# A minibinder against a NUDIX hydrolase

The target is a NUDIX hydrolase from Erysipelotrichia.

Target sequence: MDKKEKTIRSREIYRGKVVNLYQDEVLCPNGQISLREIVSHRGGVAILLEINNRFVIEKQYRYAFDEEVYEIPAGKLEEGEEPLESAKRELLEETGYRPLEMIHLGNIYPTCGYSTEIIYIYYCPLAKKEERQLDSDEVIDLCLLSLEEIEKMIEENLIKDSKTIAAISLYKLRFLKNEQSFSFL

Starting minibinder: MEDKELEEAAKLVERAVSSLLRYYEGEEVSKEEMREFLEQVEEAIKKGYYNRYVLERLKEFLEEVLK

Here is the predicted structure of the unmutated complex.
Amino acid sequence: MDKKEKTIRSREIYRGKVVNLYQDEVLCPNGQISLREIVSHRGGVAILLEINNRFVIEKQYRYAFDEEVYEIPAGKLEEGEEPLESAKRELLEETGYRPLEMIHLGNIYPTCGYSTEIIYIYYCPLAKKEERQLDSDEVIDLCLLSLEEIEKMIEENLIKDSKTIAAISLYKLRFLKNEQSFSFL
Amino acid sequence: MEDKELEEAAKLVERAVSSLLRYYEGEEVSKEEMREFLEQVEEAIKKGYYNRYVLERLKEFLEEVLK
Repeated sequence: MDKKEKTIRSREIYRGKVVNLYQDEVLCPNGQISLREIVSHRGGVAILLEINNRFVIEKQYRYAFDEEVYEIPAGKLEEGEEPLESAKRELLEETGYRPLEMIHLGNIYPTCGYSTEIIYIYYCPLAKKEERQLDSDEVIDLCLLSLEEIEKMIEENLIKDSKTIAAISLYKLRFLKNEQSFSFL
Repeated sequence: MEDKELEEAAKLVERAVSSLLRYYEGEEVSKEEMREFLEQVEEAIKKGYYNRYVLERLKEFLEEVLK
């Protein structure tokens, strides 16, 4: 409440297919005027899909880093699309799995310093592979990794994707917390 | 030996989920088949080779259909 900044002027610098860039002049609580650079983004979904006691990890090329990145299935929200609908659609499109159940684990702000992007994170414990091309190369490059394998890759900094790390963390907090004892100091 | 039990549980899960999806899409499904799935899921839970949370959720879906 006391920390709110009031927009005095907003200037659209760029309107893109994926992001819009704004320069906002804001009045700070201390009375000073500051400039805020804001990247407006529709947001996305990410799905931690569990199949046979393993999780689906994709290896996806990311132009911004010019490298392949290990990620859970993910995609952008479409105009007017609810996050759950988007998650089901993206999961089917990217992996060929039709979900029976989707559980909302939480949301993240991947770049809260200047982006409005929100990623809605889901866990899918029950899904069926569509019958078409069950063993086809078309579903290739999907890795089925155990939680332990993923944790090791995170520890070794082989998995750098923030939504993937967050999904694993949220999953563990929700489902594995009861299997660990707490020490009270 | 654990690989066989895990593989059997995985096939059970796949078949049961497929039948449940057809049911929720409005197709007719055999209640006798659903009862067989439920019995096998309960047995798989006792064996402990497959993710227990996944099997318990599957059991709940099957029980709802069989109400």

All structures and binding outcomes here come from prediction, and none from measurement.

## Helix 3 and its neighbours

The first round makes Y53F in the binder's third helix, where the tyrosine lies against target I103, Y123, P125 and F175. The substitution is a predicted improvement for binding, and the variant becomes the working design. Phenylalanine keeps the same partners. The tyrosine hydroxyl has no modelled hydrogen bond to the target, so removing it plausibly spares a polar group from burial in a largely nonpolar patch.

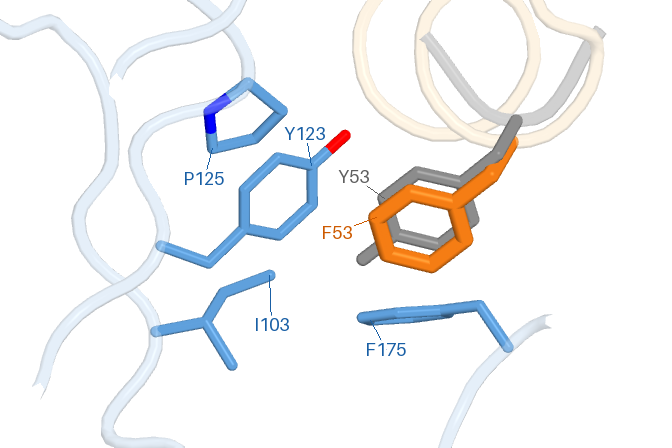
Y53F beside target I103, Y123, P125 and F175, with the old side chain gray, the new one orange and target residues blue. Dashes in these pictures mark polar contacts in a single prediction; the description keeps to bonds found in a majority of the models.

The next round combines L20F, Y50H and F53L. Binder L20, in helix 1, touches target L100; Y50, in the loop before helix 3, hydrogen-bonds to target N52; and F53 covers the nonpolar patch. The variant is predicted to be a much worse binder than the working design. It cannot be placed reliably on the target, and any of the substitutions could be responsible.

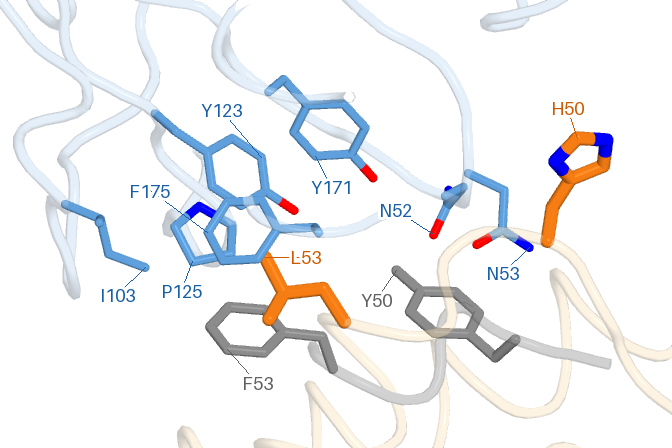
F53L and Y50H, with target N52, N53, I103, Y123, P125 and F175.

R57G, L58F and F61I all alter helix 3. Binder R57 forms a salt bridge with target E101, L58 meets target L126, and F61 rests on target L100, E101 and L126. Predicted affinity drops sharply, and no dependable binding arrangement emerges. Glycine removes the charge and tends to destabilize helices, although the two reshaped hydrophobic side chains may also contribute.

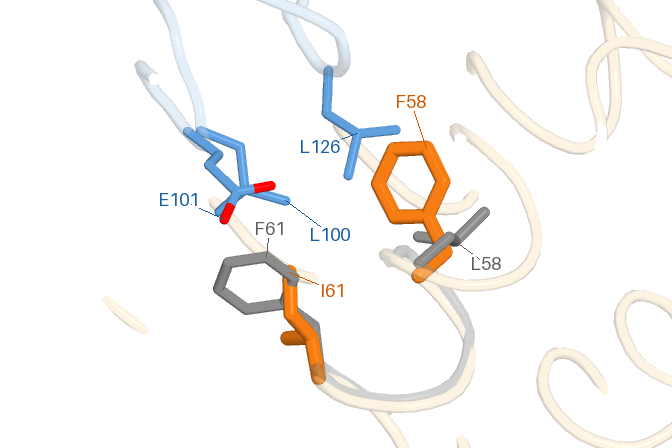
F61I and L58F laid onto the earlier design's pose, near target L100, E101 and L126.

## Helix 1 and the loop

L21F, Y50F and R57Y come together. Binder L21 lies against target R98, L100 and K128, while Y50 bonds to target N52 and R57 pairs with target E101. In the prediction, the set greatly lowers affinity. F21 keeps the leucine's partners, but F50 touches target N52 and N53 without hydrogen bonding, and Y57 leaves E101 for target I103, P125 and F175. Binder Y49 also loses its backbone hydrogen bond to target N53. The new nonpolar contacts seem a poor exchange for the polar ones.

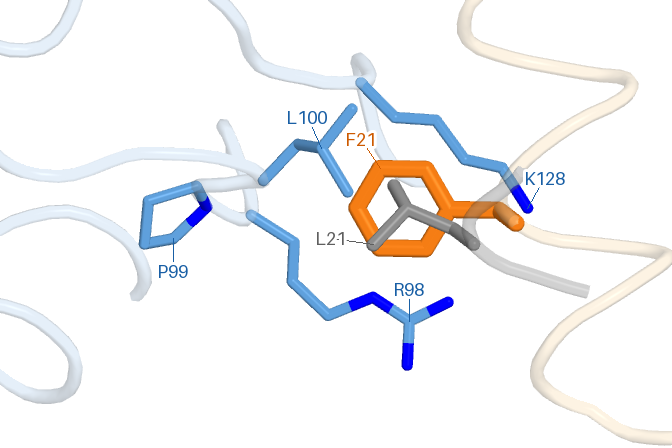
L21F beside target R98, P99, L100 and K128.

Another round makes L21I, Y50W and F53Y, changing the binder's leucine beside target R98, its tyrosine bonded to target N52 and its phenylalanine on the nonpolar patch. Together they are a large predicted setback. I21 no longer reaches R98, W50 lacks the hydrogen bonds, and binder Y49 and L58 lose their links to target N53 and L126, respectively. Y53 keeps the same partners but reverses the earlier gain, so the cost may be shared.

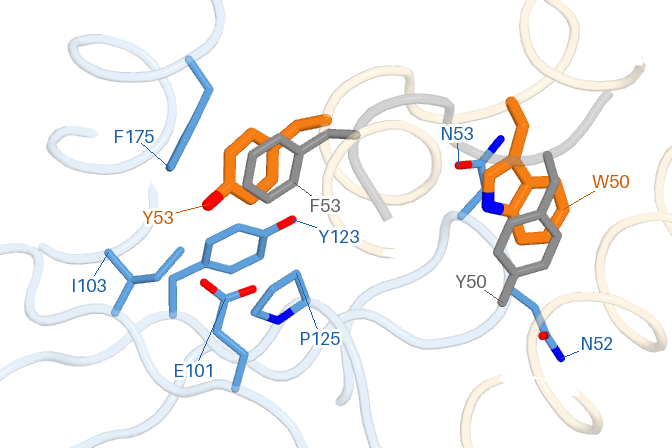
F53Y and Y50W, with target N52, N53, I103, Y123, P125 and F175.

E25R, Y49L and F53V follow. Binder E25 only grazes target R98, Y49 bonds through its backbone to target N53, and F53 spans target I103, Y123, P125 and F175. This variant is expected to bind far worse, and its position on the target is uncertain. An arginine near R98 could be repelled, and valine is probably too small for the patch, but neither effect is isolated.

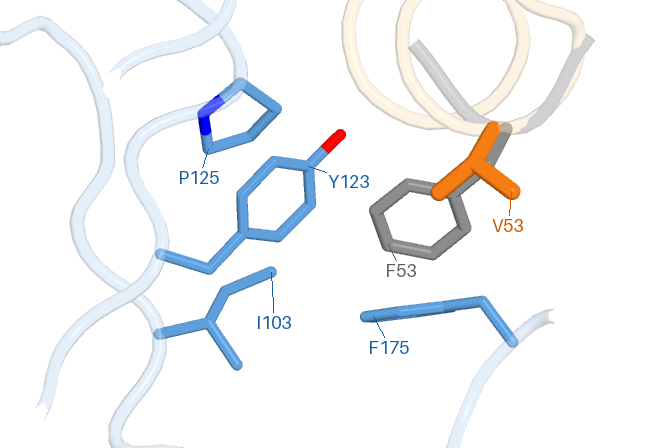
F53V laid onto the earlier design's pose, against target I103, Y123, P125 and F175.

## Around target R98 and E101

The next substitutions are A10M, E25D and F61Y. Binder A10 touches target N52, E25 sits at the edge of contact with target R98, and F61 lies over target L100, E101 and L126. Predicted affinity goes up, and all three enter the working design. M10 and Y61 keep their predecessors' partners, while D25 forms a salt bridge with R98. That pairing is a plausible source of the gain, though the larger methionine or the added hydroxyl could also help.

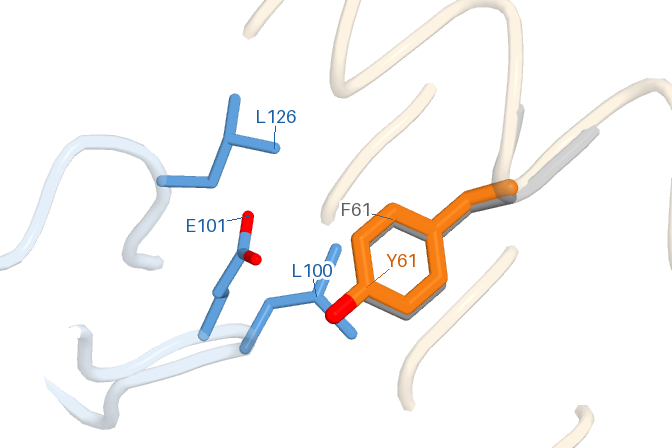
F61Y beside target L100, E101 and L126.

R57H is made alone, replacing the binder arginine that leans on target E101 and forms a salt bridge with it. The change greatly lowers predicted affinity. Histidine still touches E101 and hydrogen-bonds to it, but the salt bridge is gone. Because histidine is shorter and mostly neutral, the result suggests that this site needs a positive charge with sufficient reach.

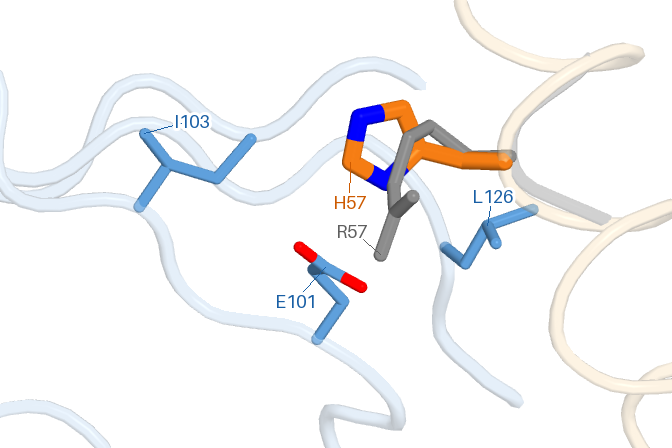
R57H near target E101, I103 and L126.

## The entrance to helix 3 and the surrounding contacts

V41A, Y49V and V54P are introduced together. Binder V41, in helix 2, has no persistent target contact; Y49 bonds through its backbone to target N53; and V54 touches target P125 and L126. The combination is a predicted improvement and is carried forward. A41 stays out of the interface, V49 preserves the backbone bond, and P54 touches only P125. Binder N51 shifts its packing from target E50 to N53, and Y61 loses target L126. These contacts do not explain the gain, although proline near the start of a helix may steady the local backbone.

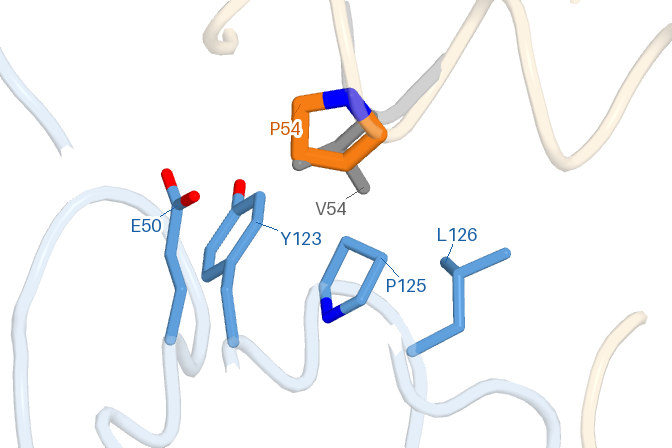
V54P with target E50, Y123, P125 and L126.

L20I, Y50A and Y61W then replace the binder leucine on target L100, the tyrosine bonded to target N52 and the tyrosine over target L100 and E101. The variant is predicted to bind far worse than the working design, with no trustworthy model of the complex. Alanine cannot supply the tyrosine's side-chain bonds, and the other two substitutions may fit poorly around L100.

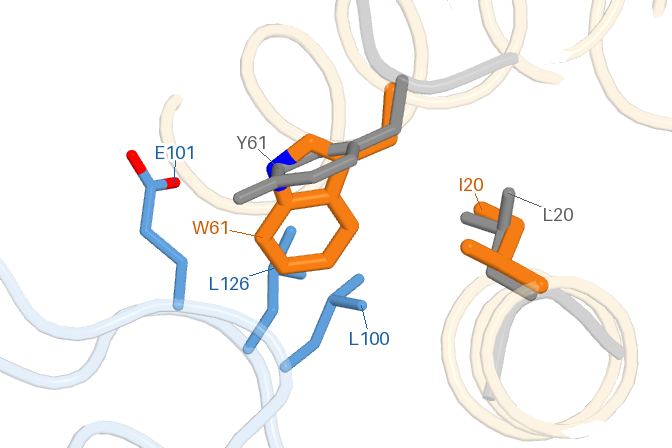
Y61W and L20I laid onto the earlier design's pose, near target L100, E101 and L126.

V49Y, Y50Q and P54Y alter the binder's loop and the start of helix 3, where V49 bonds to target N53, Y50 bonds to target N52 and P54 meets target P125. Predicted affinity falls steeply. Y54 reaches target E50, N53, P125 and L126 and hydrogen-bonds to N53, yet Y49 disengages, Q50 merely brushes N53, and binder N51 loses its bonds to target E50 and N53. The bulky new ring may gain its contacts at the loop's expense.

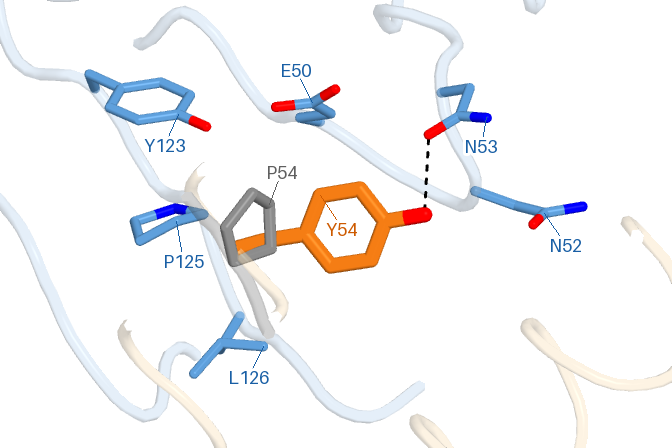
P54Y among target E50, N52, N53, Y123, P125 and L126.

## The ridge of target L100 and L126

The next round makes L21I, P54D and L58A. Binder L21 contacts target R98, L100 and K128, P54 contacts target P125, and L58 contacts target L126. The set sharply lowers computed affinity and leaves the binding position unresolved. Shrinking L58 and putting a charge beside P125 could both weaken nonpolar packing, but the blame cannot be divided.

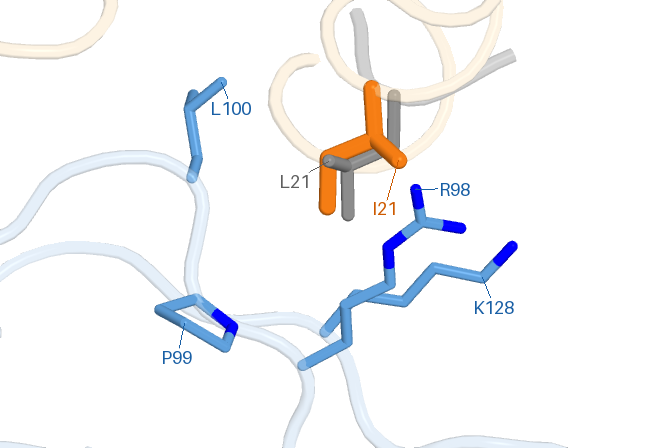
L21I beside target R98, P99, L100 and K128.

V17F, L20E and Y61V change three binder residues that converge on target L100. V17 also meets target L126, A127 and K128, and Y61 also meets target E101. Together they are a severe predicted setback, with no convincing placement on the target. Phenylalanine may crowd the valine's niche, glutamate brings charge against a leucine, and valine covers less surface than tyrosine.

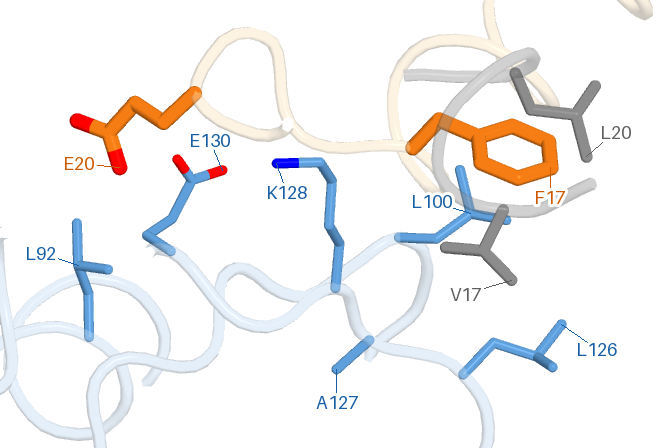
V17F and L20E laid onto the earlier design's pose, near target L100, L126, A127 and K128.

## Target N52 and E101

Y50W now appears alone. The binder's tyrosine rests against target N52 and hydrogen-bonds to it, including to its backbone. The variant is predicted to be a far worse binder than the working design. Tryptophan touches target N52 and N53 but makes none of those bonds. With no other substitution involved, this points to the precisely placed tyrosine hydroxyl, an inference that fits the earlier variants at this position.

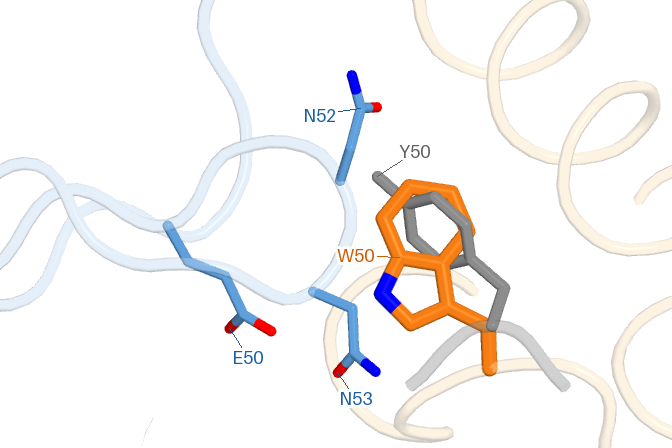
Y50W beside target E50, N52 and N53.

S18E, P54V and Y61E replace the binder residues touching target K128, target P125, and target L100 and E101, respectively. Predicted affinity goes down. E18 touches K128 without a salt bridge, V54 regains target L126, and binder F53 loses P125. E61 gives up the ring's packing and places a negative charge near E101, a likely source of repulsion, though the loss of the proline may matter too.

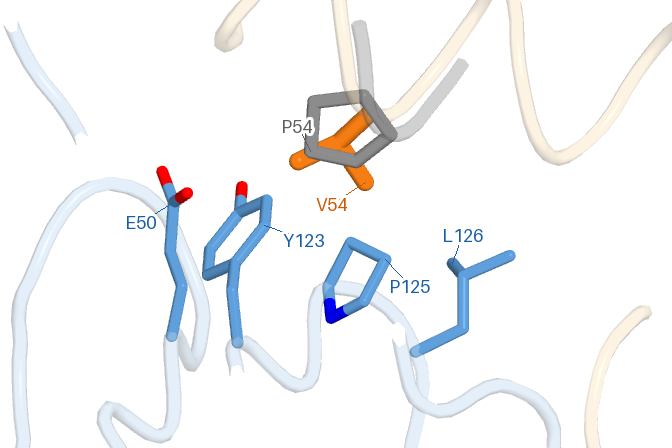
P54V with target E50, Y123, P125 and L126.

L6H, Y24K and Y50R come next. Binder L6 only skims target N53, Y24 rests on target L100, and Y50 bonds to target N52. The combination greatly lowers expected affinity. H6 remains marginal, K24 approaches the like-charged target K88, and R50 finds no lasting partner. Binder V49 and N51 also lose their backbone bonds to target N53. A loosened loop and charge repulsion probably both contribute.

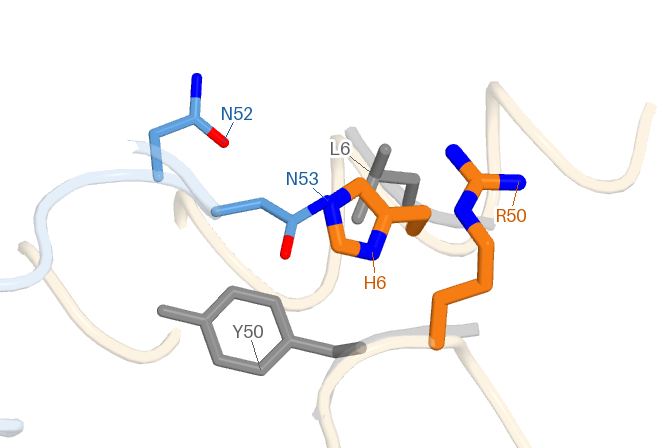
Y50R and L6H near target N52 and N53, with the old binder laid onto the new pose.

L6W, M10H and Y61E change the binder leucine at the fringe of target N53, the methionine against target N52 and the tyrosine over target L100 and E101. This is a large predicted setback, and the complex cannot be modelled with confidence. Glutamate near E101 is again suspect, but the helix 1 substitutions could also disturb the fit.

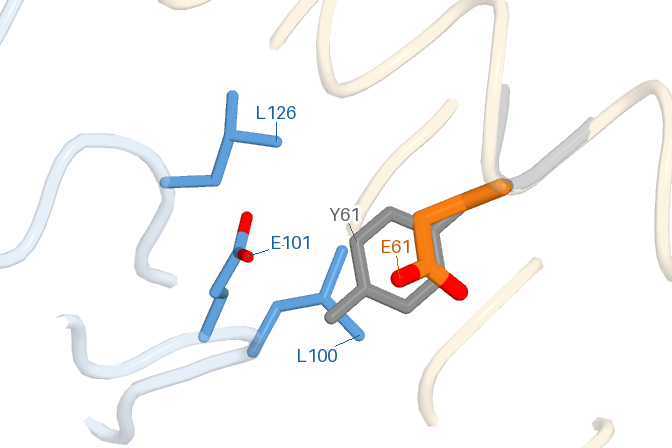
Y61E laid onto the earlier design's pose, beside target L100, E101 and L126.

## What the target wants

The best design carries A10M, E25D, V41A, Y49V, Y53F, V54P and F61Y. It is predicted to bind far better than the starting design, and its interface is modelled with confidence.

Final sequence: MEDKELEEAMKLVERAVSSLLRYYDGEEVSKEEMREFLEQAEEAIKKGVYNRFPLERLKEYLEEVLK

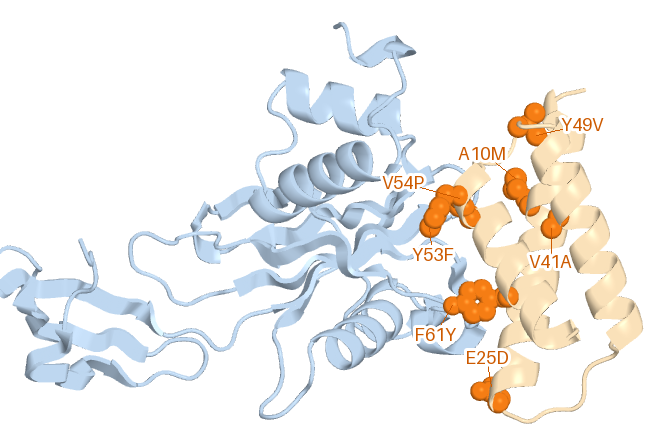
The final complex, with the target pale blue, the binder pale orange and the side chains that differ from the start as orange spheres.

The clearest preferences come from single substitutions. The predictions favor phenylalanine over tyrosine at binder position 53, against target I103, Y123, P125 and F175. They favor tyrosine at position 50, hydrogen-bonded to target N52, and arginine at position 57, paired with target E101.

The remaining evidence comes from combined substitutions and contacts, and is less certain. The predictions favor nonpolar cover for target L100 and L126, supplied by binder V17, L20, L21, Y24, L58 and Y61, with an acidic D25 opposite target R98. In the binder's loop, V49 and N51 hold target N53 through backbone bonds, and N51 also bonds to target E50. Binder M10 sits against target N52, and P54 against target P125.

The predictions argue against replacing binder Y50 or R57, shrinking F53, adding charge against target L100, or placing like charges near target E101, R98 or K88. Extra bulk appears to be little help when it comes at the cost of the hydrogen bonds to target N52 and N53.